# A minibinder against an arginine-rich site on molybdopterin-guanine dinucleotide biosynthesis protein B

A surface made largely of loops and charged side chains is hard to bind, because water already satisfies its polar groups and a binder must compensate for any water it displaces. The site on molybdopterin-guanine dinucleotide biosynthesis protein B, from Alphaproteobacteria, posed this problem: several arginines lay among acidic residues, exposed backbone and small hydrophobic patches. All structures and binding effects described here were computed rather than measured, and remain predictions however plausible they seem.

Target sequence: MKVFGIIGGCAAKAGLARNLVAELSARGLRVSTIKHVPDDVDLDRPGTGSWAQREAGAQEIILASGTRQILMRELPAMEAEPDVDALLARLLPVDVVLLEGFRLSPYPKLEAVRAGQDRRLQAMDDPSVCAVTGSAPVAAPVPFLPSSDIGALADFVLAQAAEACRAPGLPAVAPA

Starting minibinder, 80 residues: SDYVEAVAEVEDLKGKYLGKIIYEKGQPPSEIGKKLLKLDPDKKVNVTISYYDKEDNPIKKRKLKVKAKELKNIKEIINQ

Folding the sequences together gives this model.
């Protein structure tokens, strides 16, 4: 399966992963996403049974129906970006995986920018950033792709995406 | 503070860019570029920290001088 990342400020990358999922899916590709979120994120609603079990100390919760599964796993606080390849190994096989965030991932990525943004691009220092996207061109050492042309972005993603670094379900190469 | 992202740009005392650290609130800081890893721990550097809201608007900027070894505590510095 092919892997491609999206980085940038919150507003700069807003909706981009959704639009790419919609376009790639419309082309008949199976698409999954992995998003790096703040440590304090909680999508569970207070007062639900699953919320109560987790607050009581449950390590993992699985909610399951005939059409959907949700896993919530409590992890110790980490001082590093989550291991993308470990997360990829947990996914069912698909054609494309989009990473939202994961600035330090080695996978090829787009950098989303806002017009008039006055800060140094990650593309200037990170060769894994292979293009910049936004509403207006910016000076960069890589191609600029308009964020409004989702077809061209999807073409670029498919052309540049890299195979996952290791087989699903296998541990890291170093033995435990 | 109402920021969602802070960017610490690091320069030597002559203004040469050495690298940057990106802190998205609630996530571990990301060090971009290789030169910060090679610095003498006692080398003094200039740091400019720019703070951004959820709309990517700049809302605050701080300038300070630190030793390179203090950059491992950048999260604490950003939140002071």
């Amino acid at each position: 399966m092919k892997v491609f990342g999206i980085i940038g400020g919150c507003a700069a990358k807003a909706g981009l992963a959704r639009n790419l999922v919609a376009e790639l899916s419309a082309r008949g590709l199976r698409v999954s996403t992995i998003k790096h979120v703040p440590d304090d994120v909680d999508l569970d609603r207070p007062g639900t049974g699953s919320w109560a079990q987790r607050e009581a100390g449950a390590q993992e919760i699985i909610l399951a129906s005939g059409t959907r599964q949700i896993l919530m796993r409590e992890l110790p606080a980490m001082e590093a970006e989550p291991d993308v390849d470990a997360l990829l190994a947990r996914l069912l096989p698909v054609d494309v995986v989009l990473l939202e965030g994961f600035r330090l991932s080695p996978y090829p990525k787009l950098e989303a920018v806002r017009a008039g943004q006055d800060r140094r691009l990650q593309a200037m220092d990170d060769p894994s950033v292979c293009a910049v996207t936004g509403s207006a061109p910016v000076a960069a050492p890589v191609p600029f792709l308009p964020s409004s042309d989702i077809g061209a972005l999807a073409d670029f993603v498919l052309a540049q995406a890299a195979e996952a670094c290791r087989a699903p379900g296998l541990p890291a190469v170093a033995p435990a | 503070s109402d920021y969602v992202e802070a960017v610490a740009e690091v320069e030597d005392l002559k203004g040469k860019y050495l690298g940057k650290i990106i802190y998205e609130k609630g996530q571990p800081p990301s060090e971009i570029g290789k030169k910060l890893l090679k610095l003498d721990p006692d080398k003094k550097v200039n740091v400019t920290i720019s703070y951004y809201d959820k709309e990517d608007n700049p809302i605050k900027k701080r300038k300070l001088k630190v030793k390179a070894k203090e950059l491992k505590n950048i999260k604490e510095i950003i939140n002071q």

In the starting model, the binder's strands faced target R103, L104 and the stretch from R119 to D125. One binder loop met target H36 to D39, and another met target G9 to A12. Each variant was made from, and compared with, the best design so far, called the parent.

## The arginine face and its flanking loops

The first variant combined E to V at position 5 with E to D at position 55. Binder E5, on the first strand, had formed salt bridges with target R103 and R119, while the loop backbone at E55 hydrogen-bonded to target R114. The variant was predicted to bind far less avidly than the parent. It could not be placed reliably on the target. Losing the charge between two arginines was a plausible cause, although the mutations were not separated.

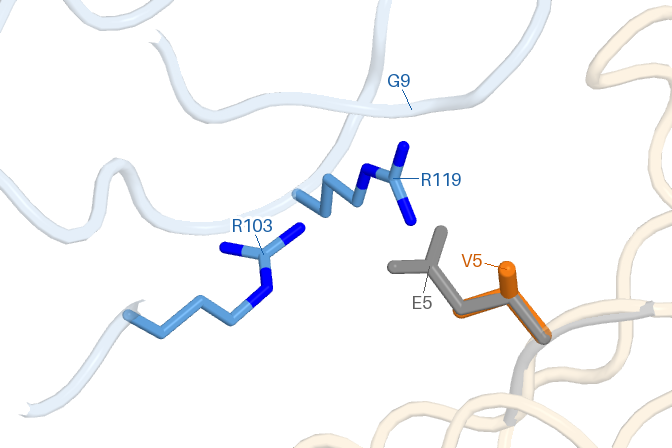
E to V at position 5, overlaid on the parent's pose near target G9, R103 and R119, with the old side chain gray, the new one orange and target residues blue. Here and below, any dashes link polar atoms that lie close in one sampled model; the description keeps to bonds found in a majority of the models.

Next came K to M at position 20 and K to E at position 54. Binder K20, on the second strand, had hydrogen-bonded to the backbone of target R120, and K54 only grazed target C10 and A11. In the model, the pair appeared to enhance binding, and this variant became the parent. M20 packed against target R120 and Q122, while E54 stayed peripheral. Binder V7 gained contact with target R119, and E55 lost its backbone bond. Both mutations removed positive charge near an arginine-rich site, so either could have helped.

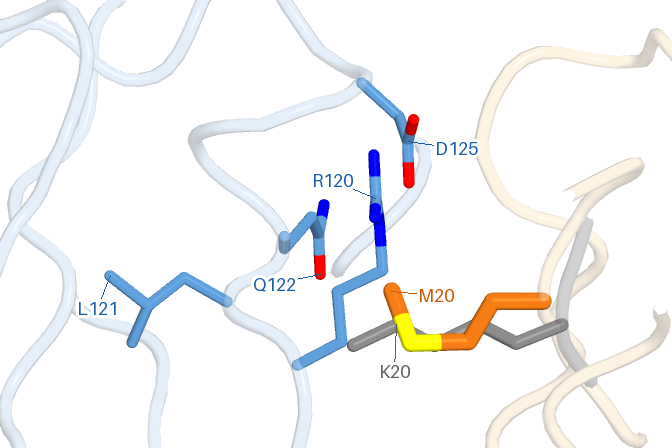
K to M at position 20, beside target R120, L121, Q122 and D125.

G to P at position 26 was paired with E to A at position 55. Binder G26 had shared a backbone hydrogen bond with target D39, and E55 now only brushed target A11 and R114. Incorporating both was expected to reduce affinity. P26 rested on target P38 and D39 without that bond, binder Q27 lost its packing on target V37, and A55 regained the backbone bond to target R114. Proline has no amide hydrogen and restricts backbone shape, which may have disturbed this loop.

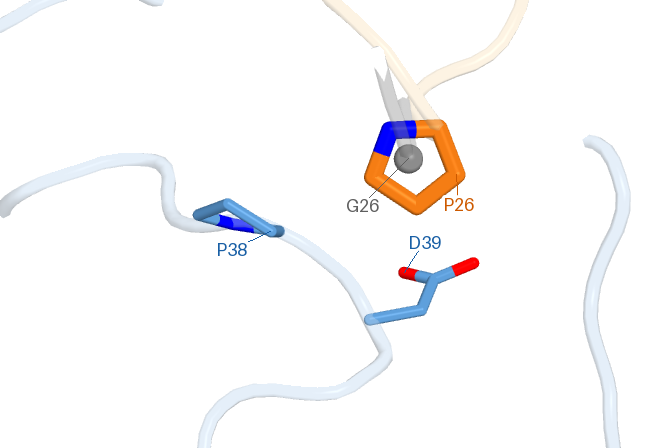
G to P at position 26, beside target P38 and D39.

Another variant carried Y to L at position 17 and E to N at position 55. Binder Y17, in a loop, had both packed against and hydrogen-bonded to target R120 and D125, whereas E55 made only glancing contact. The resulting binder roughly matched the parent in predicted binding, and the parent was kept. L17 retained only the packing on target R120, and the N55 backbone bonded to target R114. The tyrosine's hydrogen bonds seemed dispensable, unless the two mutations offset each other.

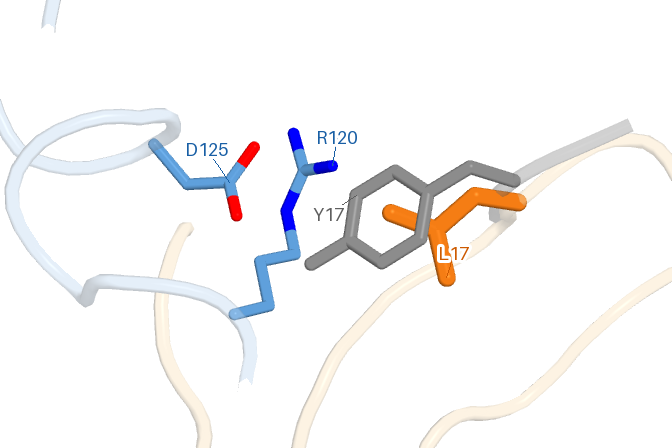
Y to L at position 17, beside target R120 and D125.

M to F at position 20 replaced the side chain lying against target R120 and Q122. As a result, computed affinity fell steeply. No dependable binding arrangement emerged. A rigid ring may not have fitted where flexible, unbranched lysine and methionine had.

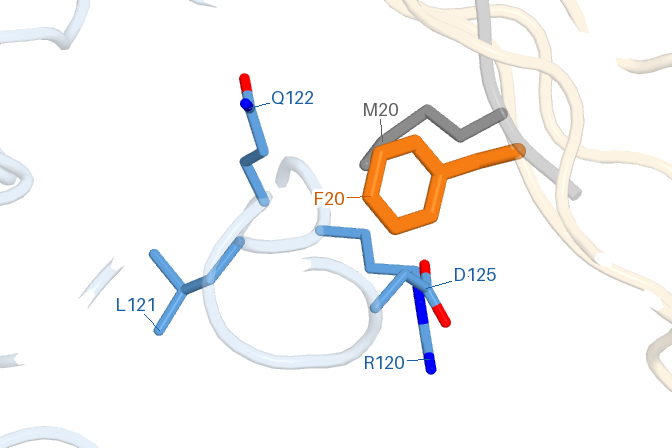
M to F at position 20, with target R120, L121, Q122 and D125.

G to D at position 26 came with Y to N at position 52. Binder G26 had bonded to the backbone of target D39, while Y52, on the fourth strand, hydrogen-bonded to target D118 and lay against R119. This variant was judged likely to bind much less avidly than the parent. Its position on the target was uncertain. An aspartate might have repelled target D39, or asparagine might have been too small to cover the arginine.

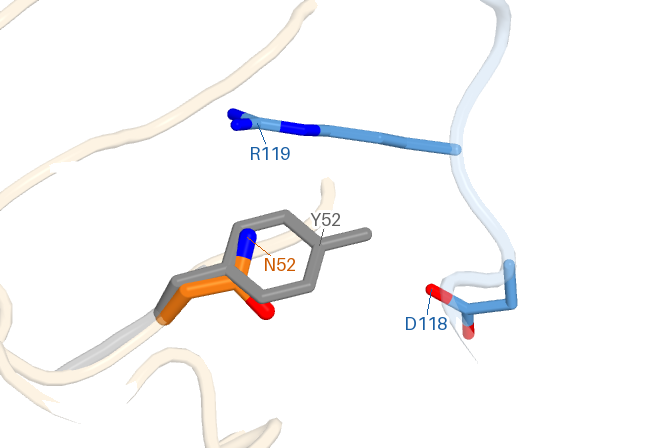
Y to N at position 52, overlaid on the parent's pose near target D118 and R119.

I to M at position 22 altered a second-strand residue that had packed against target R103. When modeled, it appeared to impair binding severely. M22 still touched target R103 and also reached Q122, while binder V7 lost contact with target R119. These small shifts did not explain so large a loss, though isoleucine's branched shape may have steadied the strand.

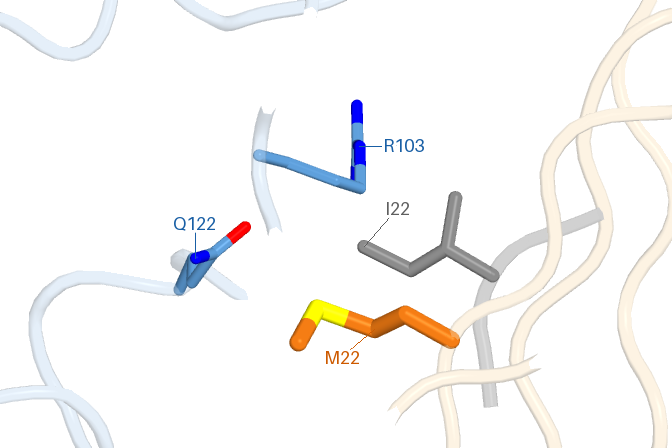
I to M at position 22, beside target R103 and Q122.

Y to F at position 17 removed the hydroxyl from the residue that hydrogen-bonded to target R120 and D125. Incorporating it was predicted to leave affinity about the same, and it was not carried forward. F17 packed against both residues without bonding to either, more direct evidence that those hydrogen bonds added little.

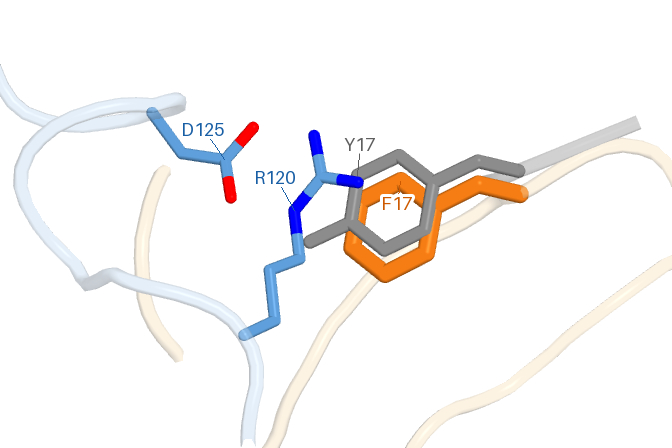
Y to F at position 17, beside target R120 and D125.

## The strand over target L104

V to S at position 7 was combined with S to E at position 30. Binder V7 had rested on target R119, and S30, on the third strand, on target R103 and L104. The binder with both mutations underperformed the parent in the prediction. Both positions kept those contacts, and E30 added a salt bridge to target R103, but it also approached target E81. Repulsion there may have outweighed the new bridge, or the loss of valine may have mattered.

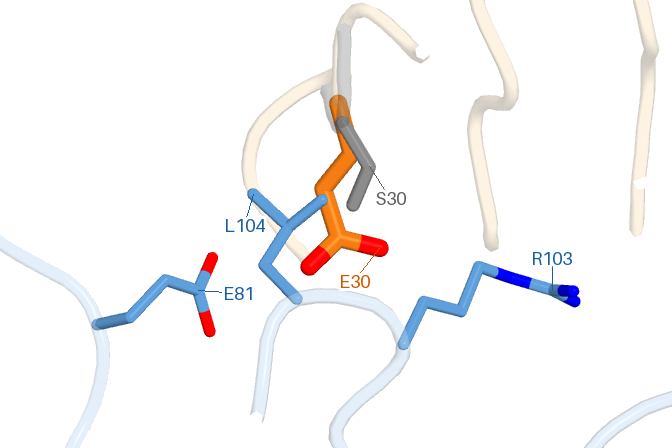
S to E at position 30, among target E81, R103 and L104.

The following variant made S to T at position 30 and E to V at position 31. Binder S30 had lain against target R103 and L104, and E31 had scarcely reached L104. With these mutations, predicted affinity increased, giving a new parent. Contacts at both positions were unchanged, while binder V7 lost its packing on target R119 and binder E24 lost a salt bridge to target K13. The contacts therefore offered no explanation, although valine and threonine both tend to favor strands.

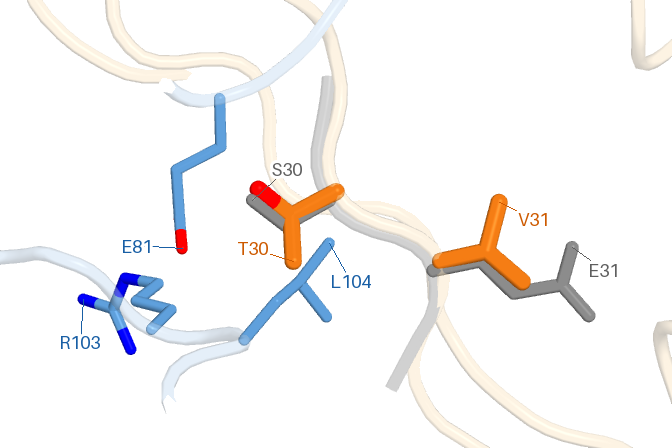
S to T at position 30 and E to V at position 31, near target E81, R103 and L104.

## The contact loops and nearby acidic residues

K to F at position 25 accompanied D to R at position 56. Binder K25 had only skimmed target P38, but D56 hydrogen-bonded to the backbone of target C10, A11 and A12 and packed against G9, A11 and R114. The variant was expected to bind less avidly than the parent. F25 made no lasting contact. R56 gave up those backbone bonds, bonded instead to target R114 and Q117, and lay near the like charge of R119. Aspartate suits the exposed amide groups at the start of a helix, so its loss was the likelier cause.

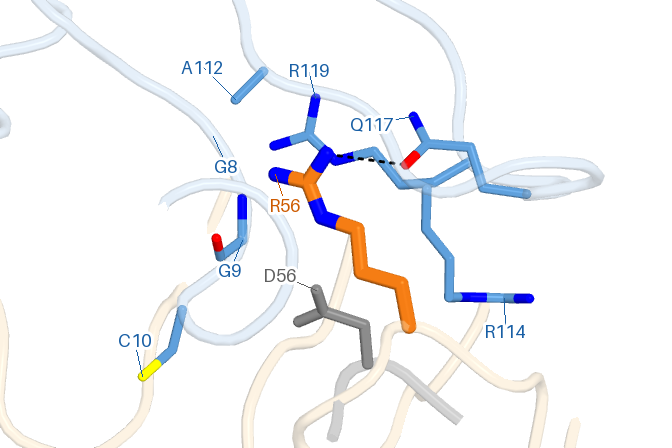
D to R at position 56, among target G8, G9, C10, R114, Q117 and R119.

Two charges were then reversed, by E to R at position 24 and E to K at position 54. Binder E24 had formed a salt bridge with target R103, and E54 sat at the fringe of target C10 and A11. Modeled together, they appeared to leave binding essentially unaffected, and neither was kept. R24 packed against target C10 near the positive K13, and binder E5 also lost its bridge to target R103. Charge pairing with that arginine thus seemed unnecessary.

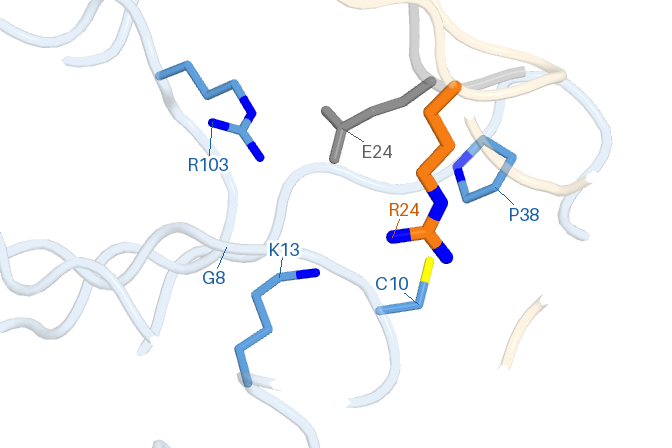
E to R at position 24, with target G8, C10, K13, P38 and R103.

E to D at position 5 shortened the side chain that bridged target R103 and R119. Incorporating it was not expected to alter affinity appreciably, so the parent stood. D5 kept only the bridge to target R119, and binder D56 gained one to the same arginine. Retaining a negative charge near R119 may have been enough.

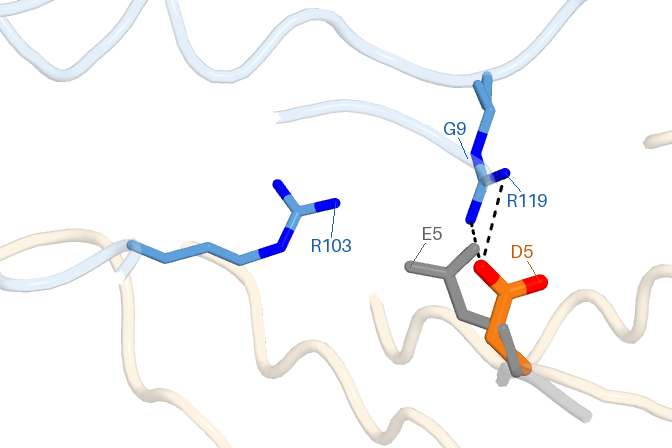
E to D at position 5, near target G9, R103 and R119.

K to T at position 25 changed a loop residue in slight contact with target P38. The binder with this mutation matched the parent in computed binding and was set aside. T25 touched the proline just as lightly, consistent with a side chain that contributed little.

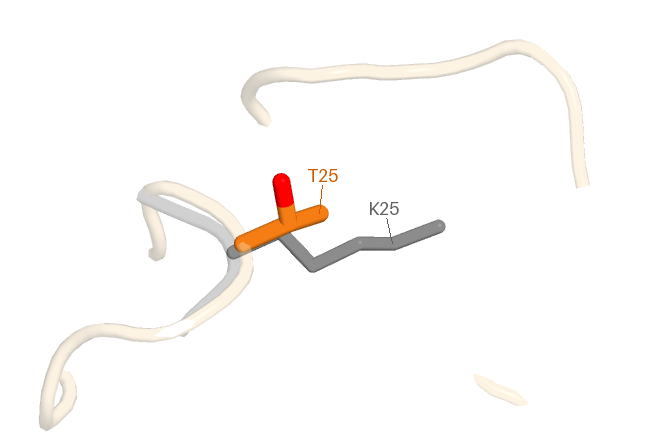
K to T at position 25, with no target residue near enough to be drawn.

Q to F at position 27 replaced a loop residue that hydrogen-bonded to target H36 and packed against H36 and V37. Predicted affinity held, and the parent was retained. F27 lost the hydrogen bond but spread across target H36, V37 and P38, so added packing may have compensated.

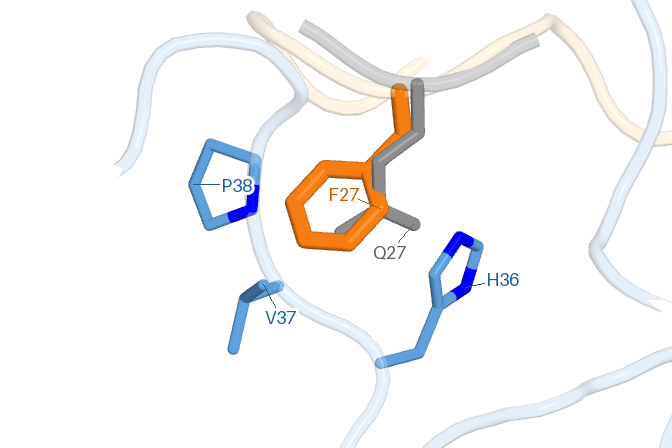
Q to F at position 27, beside target H36, V37 and P38.

## The strands around target R103 and the adjoining loop

T to S at position 30 removed a methyl group from the residue lying on target R103 and L104. This variant was predicted to bind more avidly than the parent, and replaced it. S30 touched the same two residues, perhaps fitting more easily. With serine restored, the design differed from the earlier parent carrying M20 and E54 only by E to V at position 31. That isolated valine as beneficial, possibly through strand stabilization or the removal of a charge.

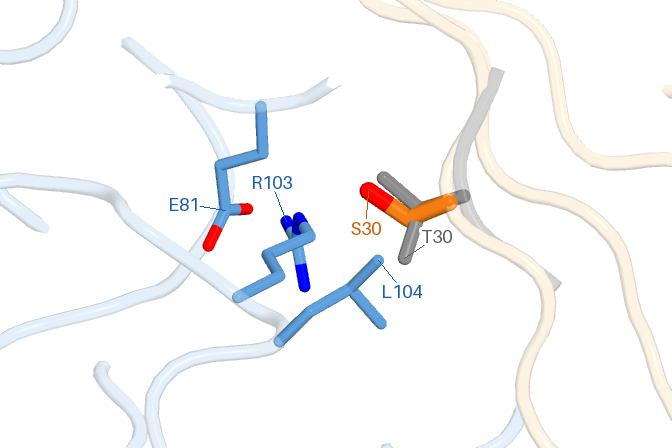
T to S at position 30, near target E81, R103 and L104.

E to H at position 5 was joined by M to E at position 20. Binder E5 had paired with target R103 and R119, and M20 had lain against target R120 and Q122. In the model, the combination appeared to impair binding greatly. No trustworthy complex was obtained. Position 5 had again lost its negative charge, but placing a carboxylate at the methionine's packing site could also have been responsible.

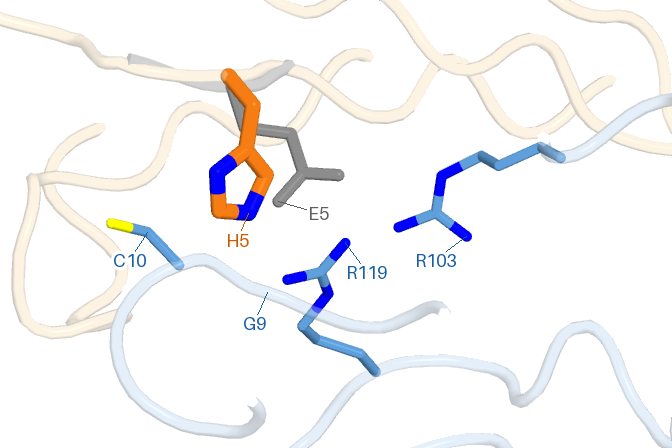
E to H at position 5, overlaid on the parent's pose near target G9, C10, R103 and R119.

Q to H at position 27 was tried with S to Q at position 30. Binder Q27 had engaged target H36 and V37, and S30 target R103 and L104. This binder was predicted to underperform the parent. H27 bonded to the backbone of target H36 and extended its packing to P38, Q30 added a hydrogen bond to target E81, and binder E24 lost its bridge to target R103. Since position 27 had tolerated a ring before, bulk at position 30 was the more probable cause.

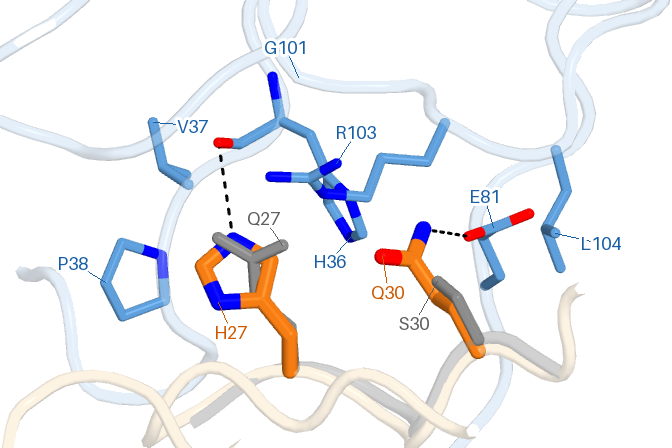
Q to H at position 27 and S to Q at position 30, with target H36, V37, P38, E81, R103 and L104.

## The whole interface

The best design carried K to M at position 20, E to V at position 31 and K to E at position 54. It was predicted to bind far better than the starting design, with a confidently modeled interface.

Final sequence: SDYVEAVAEVEDLKGKYLGMIIYEKGQPPSVIGKKLLKLDPDKKVNVTISYYDEEDNPIKKRKLKVKAKELKNIKEIINQ

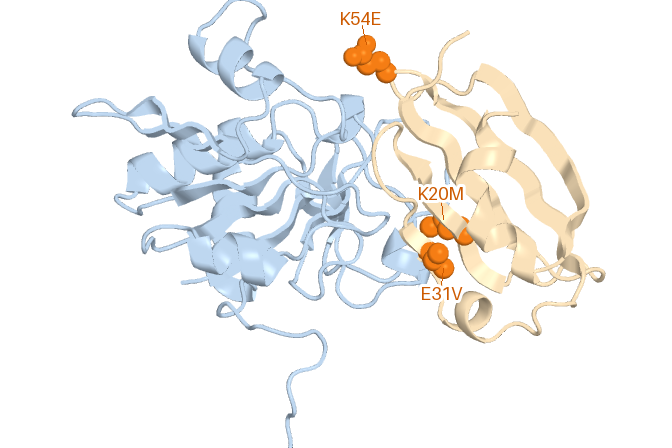
The final complex, with the target pale blue, the binder pale orange and side chains that differ from the start as orange spheres.

The predictions favored a binder with flexible methionine at position 20 against target R120 and Q122, branched isoleucine at 22 against target R103, small serine at 30 against target R103 and L104, and valine beside it at 31. On the less certain evidence of paired mutations, they also favored an acidic residue at 5 and tyrosine at 52 near target R119, glycine at 26 against the backbone of target D39, and aspartate at 56 where the target's helix began at C10. Binder positions 17, 24, 25, 27 and 54 each tolerated at least one substitution.

The changes to avoid were phenylalanine at 20, methionine at 22 and larger side chains at 30, and probably loss of the acids at 5 and 56 or the glycine at 26. On this charged surface, the predictions tended to favor side chains of suitable size and shape over those that simply added polar contacts.